Shaping a nanobody against holo-[acyl-carrier-protein] synthase

The surface this nanobody covers is mostly helical, with aromatic and aliphatic side chains lying among several arginines. It belongs to holo-[acyl-carrier-protein] synthase from a Verrucomicrobiales bacterium.

Target sequence: MIVGTGLDIIDVERVRAIHQRWGDRFLSRFLGDAEKAYFCAAADPAPGIAARFAAKEAVSKALGTGIGGRVGWHDIEIANEPSGRPNVTLQAGALEVLQELGGRQVLISLSHSQGQAAAMAVIEG

Starting nanobody: QVQLVESGGGLVQPGGRLRLSCAASGFTSNIFAVQWYRQSPGTERELVAAIDLDGPYTDYGDSVKGRFTISRDNAKTTVYLEMNSLKPEDTATYYCSAVSLVRDYWGRGTQVTVSS

Predicted complex (target, then binder):
């Protein structure tokens, strides 16, 4: 049973510009160390970074809260399996909200094209 | 709504000092930093100072280094620009800007005039 959905779209070039100016200070705002490490070897990390931001926004919308008081950026961790498949781990406030909704897991899909990064989230209960 | 309200501008003599305030409200979690810009008629907007909202990072334009100090008071959700040793070339409209992953937000500006 689907108990929540969310979608977000982010401009990759804006993310690139902010990352170029602010560096790790920008990334640490919304990514944990493991998530940042995923991009260390990337020739152009901006699309992947933008997709992660969009994913966390989409998850927060699926939870019905947005990012803010109950659900923070670091409550949502996104990792990739060796196949490239993304997965989501929730903690703290995000996990509490998931449980209140009767949700059992969060599924995501990420894509980027023509300077846009998009993410969708589905909460299954 | 995100709102930025600048205050503290005015007329001051060369060598004087002013403190600008940027009162912020409605900030969303995707806002990362606050910047001060300035613009004189017929010129492009110039970055004056920048401060991140979570950590100790500050940055300054070359023309103001050593004279201006940016700071924040998280309890009041306010960013300050302390301006010392003011010069006629510092005369401009000063704008506060919030850096967001989605868009930039701007205040209405406050006028600083350094009269020689």
């Amino acid at each position: 049973m689907i108990v929540g959905t969310g979608l977000d779209i982010i401009d990759v070039e804006r993310v690139r510009a902010i990352h170029q100016r602010w560096g790790d200070r920008f990334l640490s705002r919304f990514l944990g160390d493991a998530e940042k490490a995923y991009f260390c070897a990337a020739a152009d990390p901006a699309p992947g970074i933008a997709a992660r931001f969009a994913a966390k926004e989409a998850v927060s919308k699926a939870l019905g809260t947005g990012i803010g008081g109950r659900v923070g950026w670091h409550d949502i961790e996104i990792a990739n399996e060796p196949s490239g498949r993304p997965n989501v781990t929730l903690q703290a406030g995000a996990l509490e909200v998931l449980q209140e909704l009767g949700g059992r897991q969060v599924l995501i899909s990420l894509s980027h094209s023509q300077g846009q990064a998009a993410a969708m989230a589905v909460i299954e209960g | 709504q995100v709102q930025l309200v600048e205050s503290g501008g005015g007329l001051v003599q060369p060598g004087g000092r002013l403190r600008l305030s940027c009162a912020a409200s409605g900030f969303t979690s995707n806002i990362f930093a606050v910047q001060w810009y300035r613009q004189s008629p017929g010129t492009e907007r110039e970055l004056v100072a920048a401060i991140d909202l979570d950590g100790p990072y500050t940055d300054y334009g070359d023309s103001v280094k050593g004279r201006f100090t940016i700071s924040r008071d998280n309890a009041k959700t306010t960013v300050y620009l302390e301006m010392n040793s003011l010069k006629p070339e510092d005369t401009a409209t000063y704008y506060c800007s919030a850096v967001s992953l989605v868009r930039d937000y701007w205040g209405r500006g406050t006028q600083v005039t350094v009269s020689s």

All structures and outcomes here are computed, and none has been checked by experiment. Residues are numbered sequentially along each chain, without an antibody numbering scheme.

At the start, the binder's CDR1 lays Phe32 against target Trp22, Arg25, Phe26 and Arg29. In CDR2, Tyr57 rests on target Trp22 and Arg25, while Asp54 pairs with target Arg29. CDR3 sets Leu101 among target Phe26, Phe30 and Phe53 and holds target Arg14 through backbone hydrogen bonds and a salt bridge. Each design is made from, and compared with, the parent sequence, meaning the best one so far.

1. Ala33Trp, in CDR1, comes out far behind in the prediction. The alanine's methyl group sits against target Trp22, and with tryptophan in its place the nanobody has no reliable modelled position on the target. The likely reading is that there is too little room for an indole ring, so Ala33 stays.

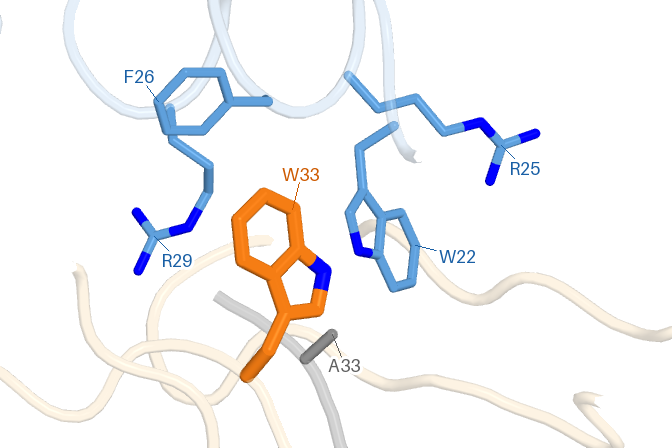
Ala33Trp beside target Trp22, Arg25, Phe26 and Arg29, with the old side chain in gray, the new one in orange and target residues in blue. Each close-up shows one of several predicted models, with close polar atoms joined by dashes; the text follows the consensus of the predictions, so the two can differ.

2. Ser29Leu, also in CDR1, leaves the prediction about level. Serine hydrogen-bonds to the backbone of target Ile67, and its own backbone bonds to target Arg29 and Trp73. Leucine keeps only the Arg29 bond but lies against both Ile67 and Gly68 in the target's loop. Elsewhere, binder Gln35 loses its bond to target Arg21. Added nonpolar contact may offset the lost polar ones, and the change is not kept.

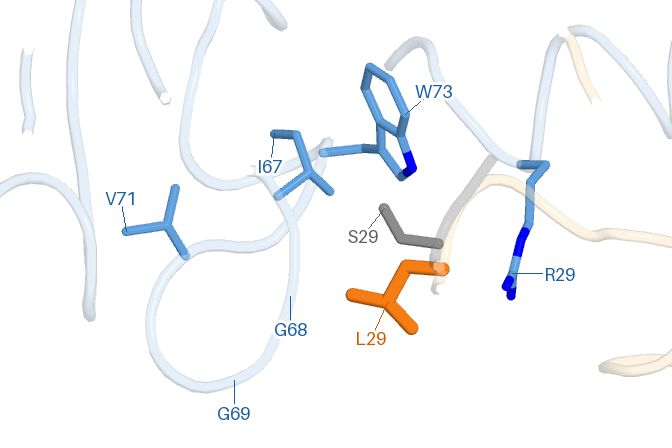
Ser29Leu with target Arg29, Ile67, Gly68 and Trp73.

3. With Asp104Leu in CDR3, the nanobody is predicted to bind worse. Aspartate forms a salt bridge with target Arg14, whereas leucine finds no lasting partner. Some contacts appear elsewhere, but binder Ser29 and Ile31 lose hydrogen bonds to the target. This suggests that the charge pair helps seat the whole nanobody, and Asp104 remains.

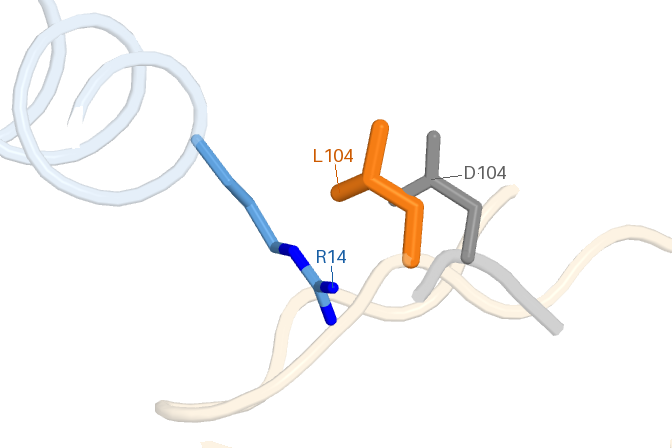
Asp104Leu and target Arg14.

4. Combining Ser29Leu with Phe32Ser in CDR1 makes the modelled interface deteriorate sharply, leaving no dependable placement of the binder. Ser29Leu alone is neutral on this same parent sequence, so suspicion falls on Phe32Ser or on the pairing. A small hydroxyl side chain probably cannot replace a ring that lies against target Trp22, Arg25, Phe26 and Arg29. Both changes are dropped.

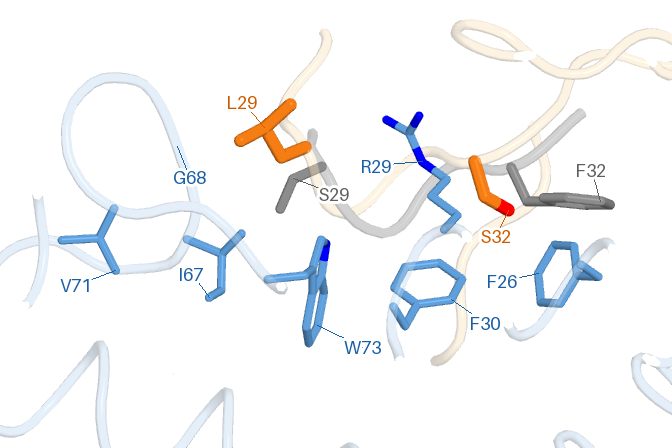
Ser29Leu and Phe32Ser with target Phe26, Arg29, Phe30, Ile67 and Trp73.

5. Asp52Leu, in CDR2, comes out ahead in the prediction. Aspartate only grazes target Trp22 and Arg25, while leucine settles against both, although binder Val99 loses contact with target Ile18. An acid near an arginine looks attractive on paper, but this spot seems better served by a nonpolar group that can cover the indole and the arginine's hydrocarbon stem. Leu52 joins the parent sequence.

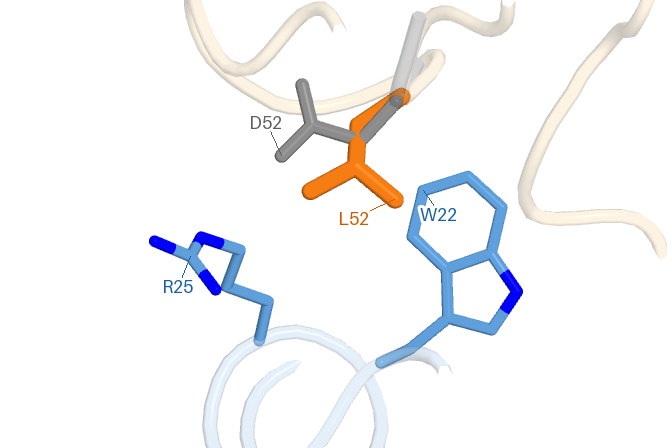
Asp52Leu next to target Trp22 and Arg25.

6. Phe32Leu in CDR1 is predicted to bind worse. In the current parent sequence the ring reaches target Ile18, Trp22, Phe26 and Arg29, and leucine retains only Phe26. Binder Ser29 also loses its packing against target Ile67 and its bond to target Trp73. Leucine is hydrophobic, but its shape apparently spans this patch poorly, so Phe32 is retained.

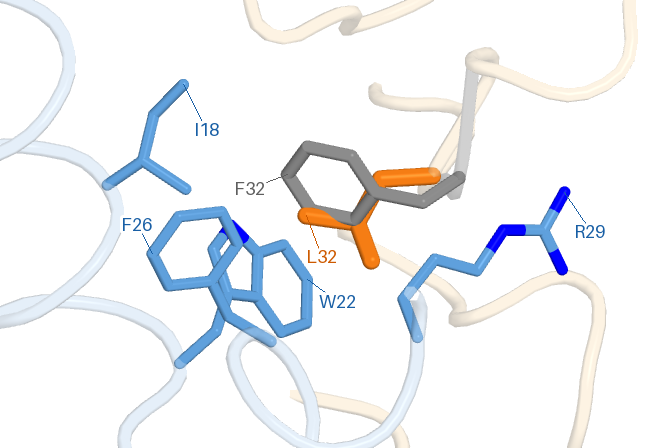
Phe32Leu among target Ile18, Trp22, Phe26 and Arg29.

7. Ser100Trp puts a large ring into CDR3, and the design falls far behind in the prediction. The serine's backbone hydrogen-bonds to target Arg14, while tryptophan makes no consistent contact. Despite some new packing elsewhere, binder Ser29 lets go of target Ile67 and Trp73. Since the lost Arg14 bond comes from the main chain, the bulk probably disturbs how the loop sits. Ser100 stays.

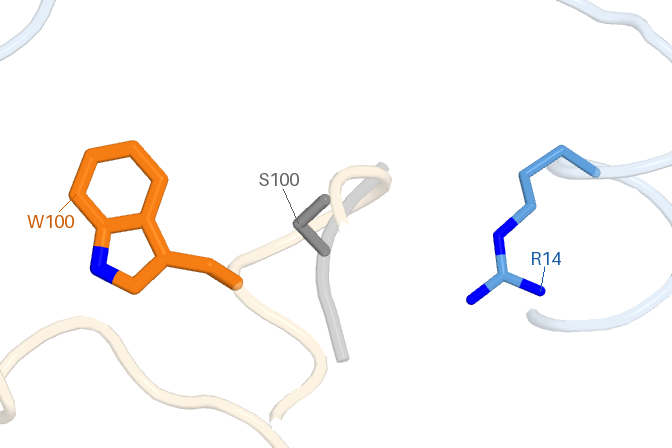
Ser100Trp and target Arg14.

8. After Gly55Asp in CDR2, the modelled interface improves. Glycine has no stable contact, but aspartate lies along target Arg25 and forms a salt bridge with it. Read alongside design 5, this suggests that one arginine can use both a nonpolar neighbor and an acidic one, provided each is well placed. Asp55 is carried forward with Leu52.

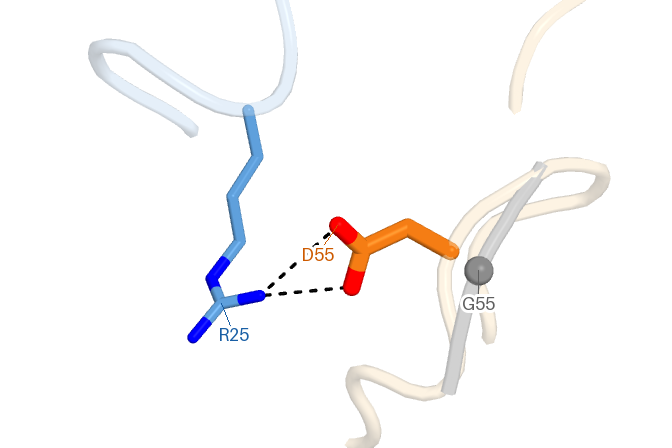
Gly55Asp and target Arg25.

9. Ile31Tyr, in CDR1, comes out behind in the prediction and is set aside. Either residue makes the same backbone hydrogen bond to target Arg29, so the contacts do not explain the difference.

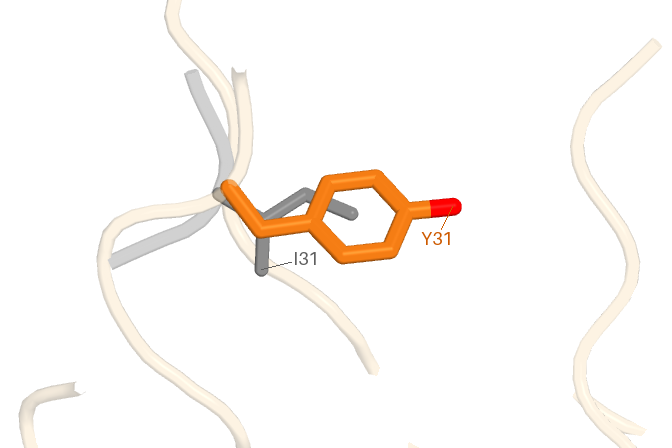
Ile31Tyr, with no target residue near enough to be drawn.

10. Asn30Ser in CDR1 and Leu52Asn in CDR2 are together predicted to bind much worse. Binder position 30 only brushes the target before and after. Asn52 still meets target Trp22 but gives up target Arg25. Binder Asp59 gains a salt bridge to target Arg21 and binder Val99 regains target Ile18, while binder Ser29 loses its packing on target Ile67. Losing leucine's nonpolar surface is a plausible cause, though this design does not separate the changes. Neither is adopted here.

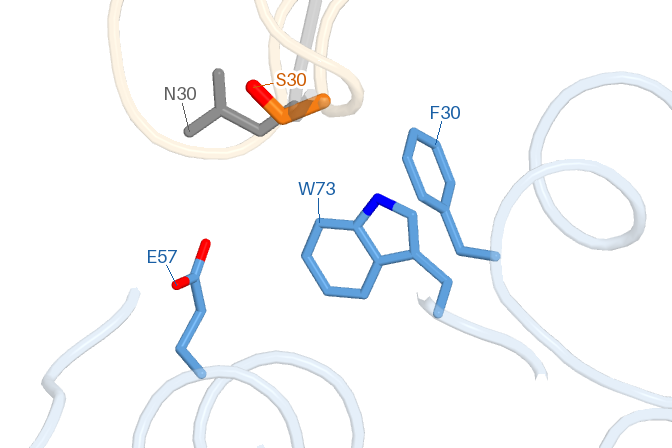
Asn30Ser with target Phe30, Glu57 and Trp73.

11. With Ala50Leu in CDR2 and Leu101Arg in CDR3, the modelled interface deteriorates greatly. Binder position 50 makes only glancing contact either way. Leu101 nestles among target Phe26, Phe30, Phe53 and Trp73, with a backbone bond to target Arg14. Arginine trades all this for salt bridges to target Asp8 and Glu57 and contact with target Ile10, and binder Phe32 and Ala33 lose some packing. The new charge pairs probably cannot repay leaving the aromatic cluster, although Ala50Leu may share the blame. The parent sequence stands.

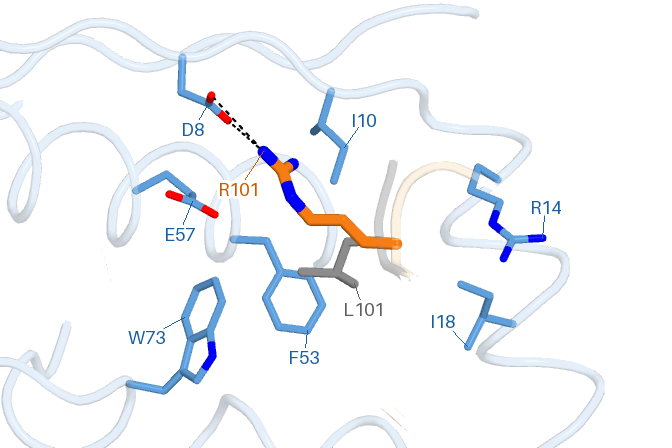
Leu101Arg with target Asp8, Ile10, Arg14, Phe53, Glu57 and Trp73.

12. Leu52Ile, a swap between isomers in CDR2, is predicted to bind worse. Isoleucine still touches target Trp22 and Arg25, and some contacts are gained elsewhere, but binder Asp55 stops packing against that arginine. Branching closer to the backbone may alter the fit around it, which would make shape matter here as well as hydrophobicity. Leu52 is kept.

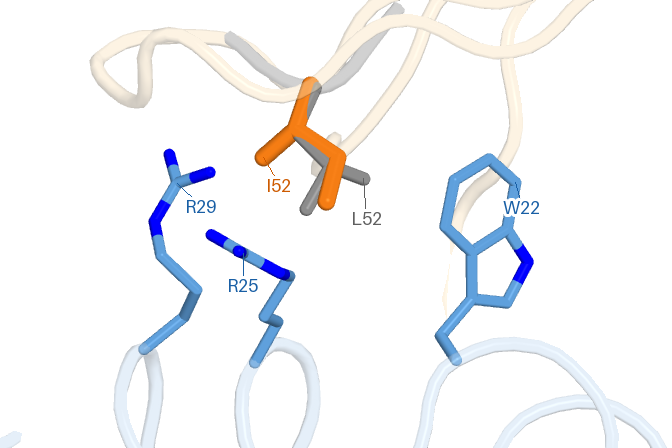
Leu52Ile beside target Trp22, Arg25 and Arg29.

13. Phe32Tyr in CDR1, paired with Asp104Asn in CDR3, lands far behind in the prediction. Tyrosine keeps the same target partners as phenylalanine, though neighboring binder Ala33 loses target Trp22. Asparagine reduces the salt bridge with target Arg14 to a hydrogen bond. A cost for removing that charge would agree with design 3, but a hydroxyl in a nonpolar patch could also hurt. Both changes are discarded.

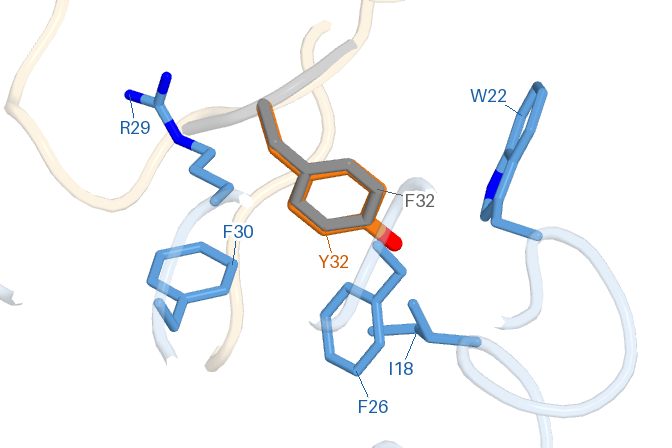
Phe32Tyr among target Ile18, Trp22, Phe26, Arg29 and Phe30.

14. Phe32Ile in CDR1 leaves predicted binding essentially unchanged. Isoleucine holds target Ile18, Trp22 and Phe26 but loses Arg29 and Phe30, while binder Val99 picks up target Ile18 and Trp22, perhaps compensating. A ring therefore seems dispensable if the replacement covers enough of the patch, which leucine, on an earlier parent sequence, does not. With nothing gained, Phe32 stays.

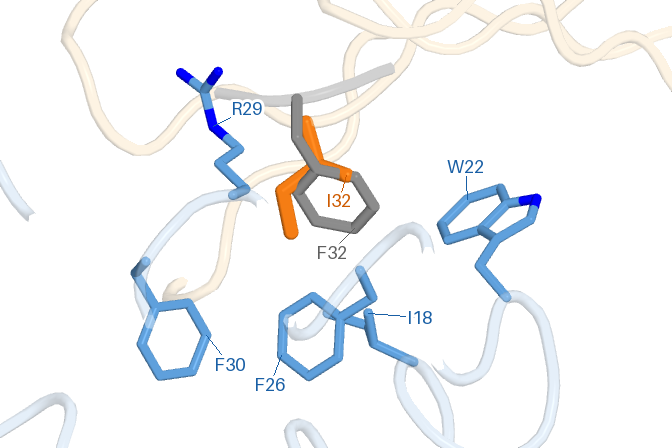
Phe32Ile among target Ile18, Trp22, Phe26, Arg29 and Phe30.

15. Asn30Ser in CDR1, paired with Val102Tyr in CDR3, comes out ahead in the prediction. Binder position 30 still only skims target Phe30, Glu57 and Trp73. Valine scarcely reaches target Arg14, whereas tyrosine lies against Asp8 and Ile10 on a target strand and hydrogen-bonds to Asp8. A ring tipped with a hydroxyl suits such a mixed surface and may explain the gain, but neither change is tested alone. Both are kept.

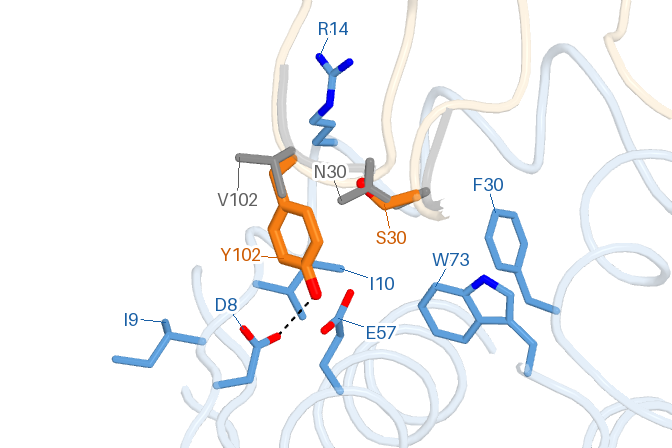
Val102Tyr and Asn30Ser with target Asp8, Ile10, Arg14, Phe30, Glu57 and Trp73.

The best overall is design 15, which carries Asn30Ser, Asp52Leu, Gly55Asp and Val102Tyr. Its interface is modelled with confidence, and it is predicted to bind far better than the starting nanobody.

Final sequence: QVQLVESGGGLVQPGGRLRLSCAASGFTSSIFAVQWYRQSPGTERELVAAILLDDPYTDYGDSVKGRFTISRDNAKTTVYLEMNSLKPEDTATYYCSAVSLYRDYWGRGTQVTVSS

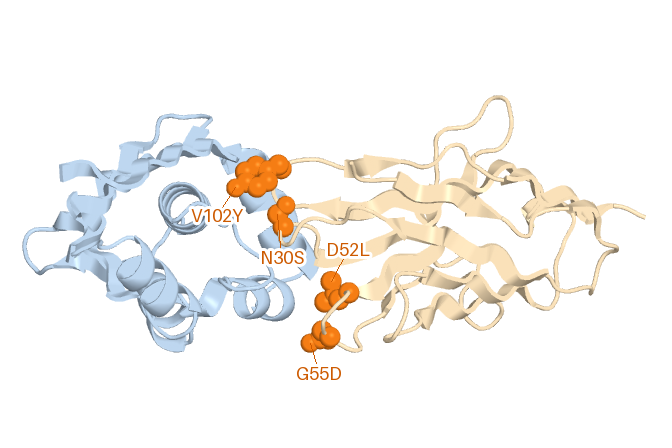
The whole final complex, with the target in pale blue, the binder in pale orange and side chains that differ from the start as orange spheres.

For this target, the predictions favor a closely fitted hydrophobic center. Binder position 32 takes phenylalanine, or about equally isoleucine, against target Ile18, Trp22 and Phe26. Binder Leu101 occupies the aromatic cluster around target Phe30 and Phe53, while Leu52 and a small Ala33 cover target Trp22.

Around that center, they favor acids facing the target's arginines: binder Asp55 for Arg25 and Asp104 for Arg14. Binder Asp54 pairs similarly with target Arg29, though it is never varied. The best model also preserves the CDR3 backbone bonds to target Arg14 and reaches target Asp8 and Ile10 with Tyr102.

The predictions argue against tryptophan at binder positions 33 and 100, tyrosine at 31, leucine at 32, aspartate or isoleucine at 52, and removing the charge at 104. Serine at 32, asparagine at 52 and arginine at 101 also look unfavorable, though that evidence comes from paired changes.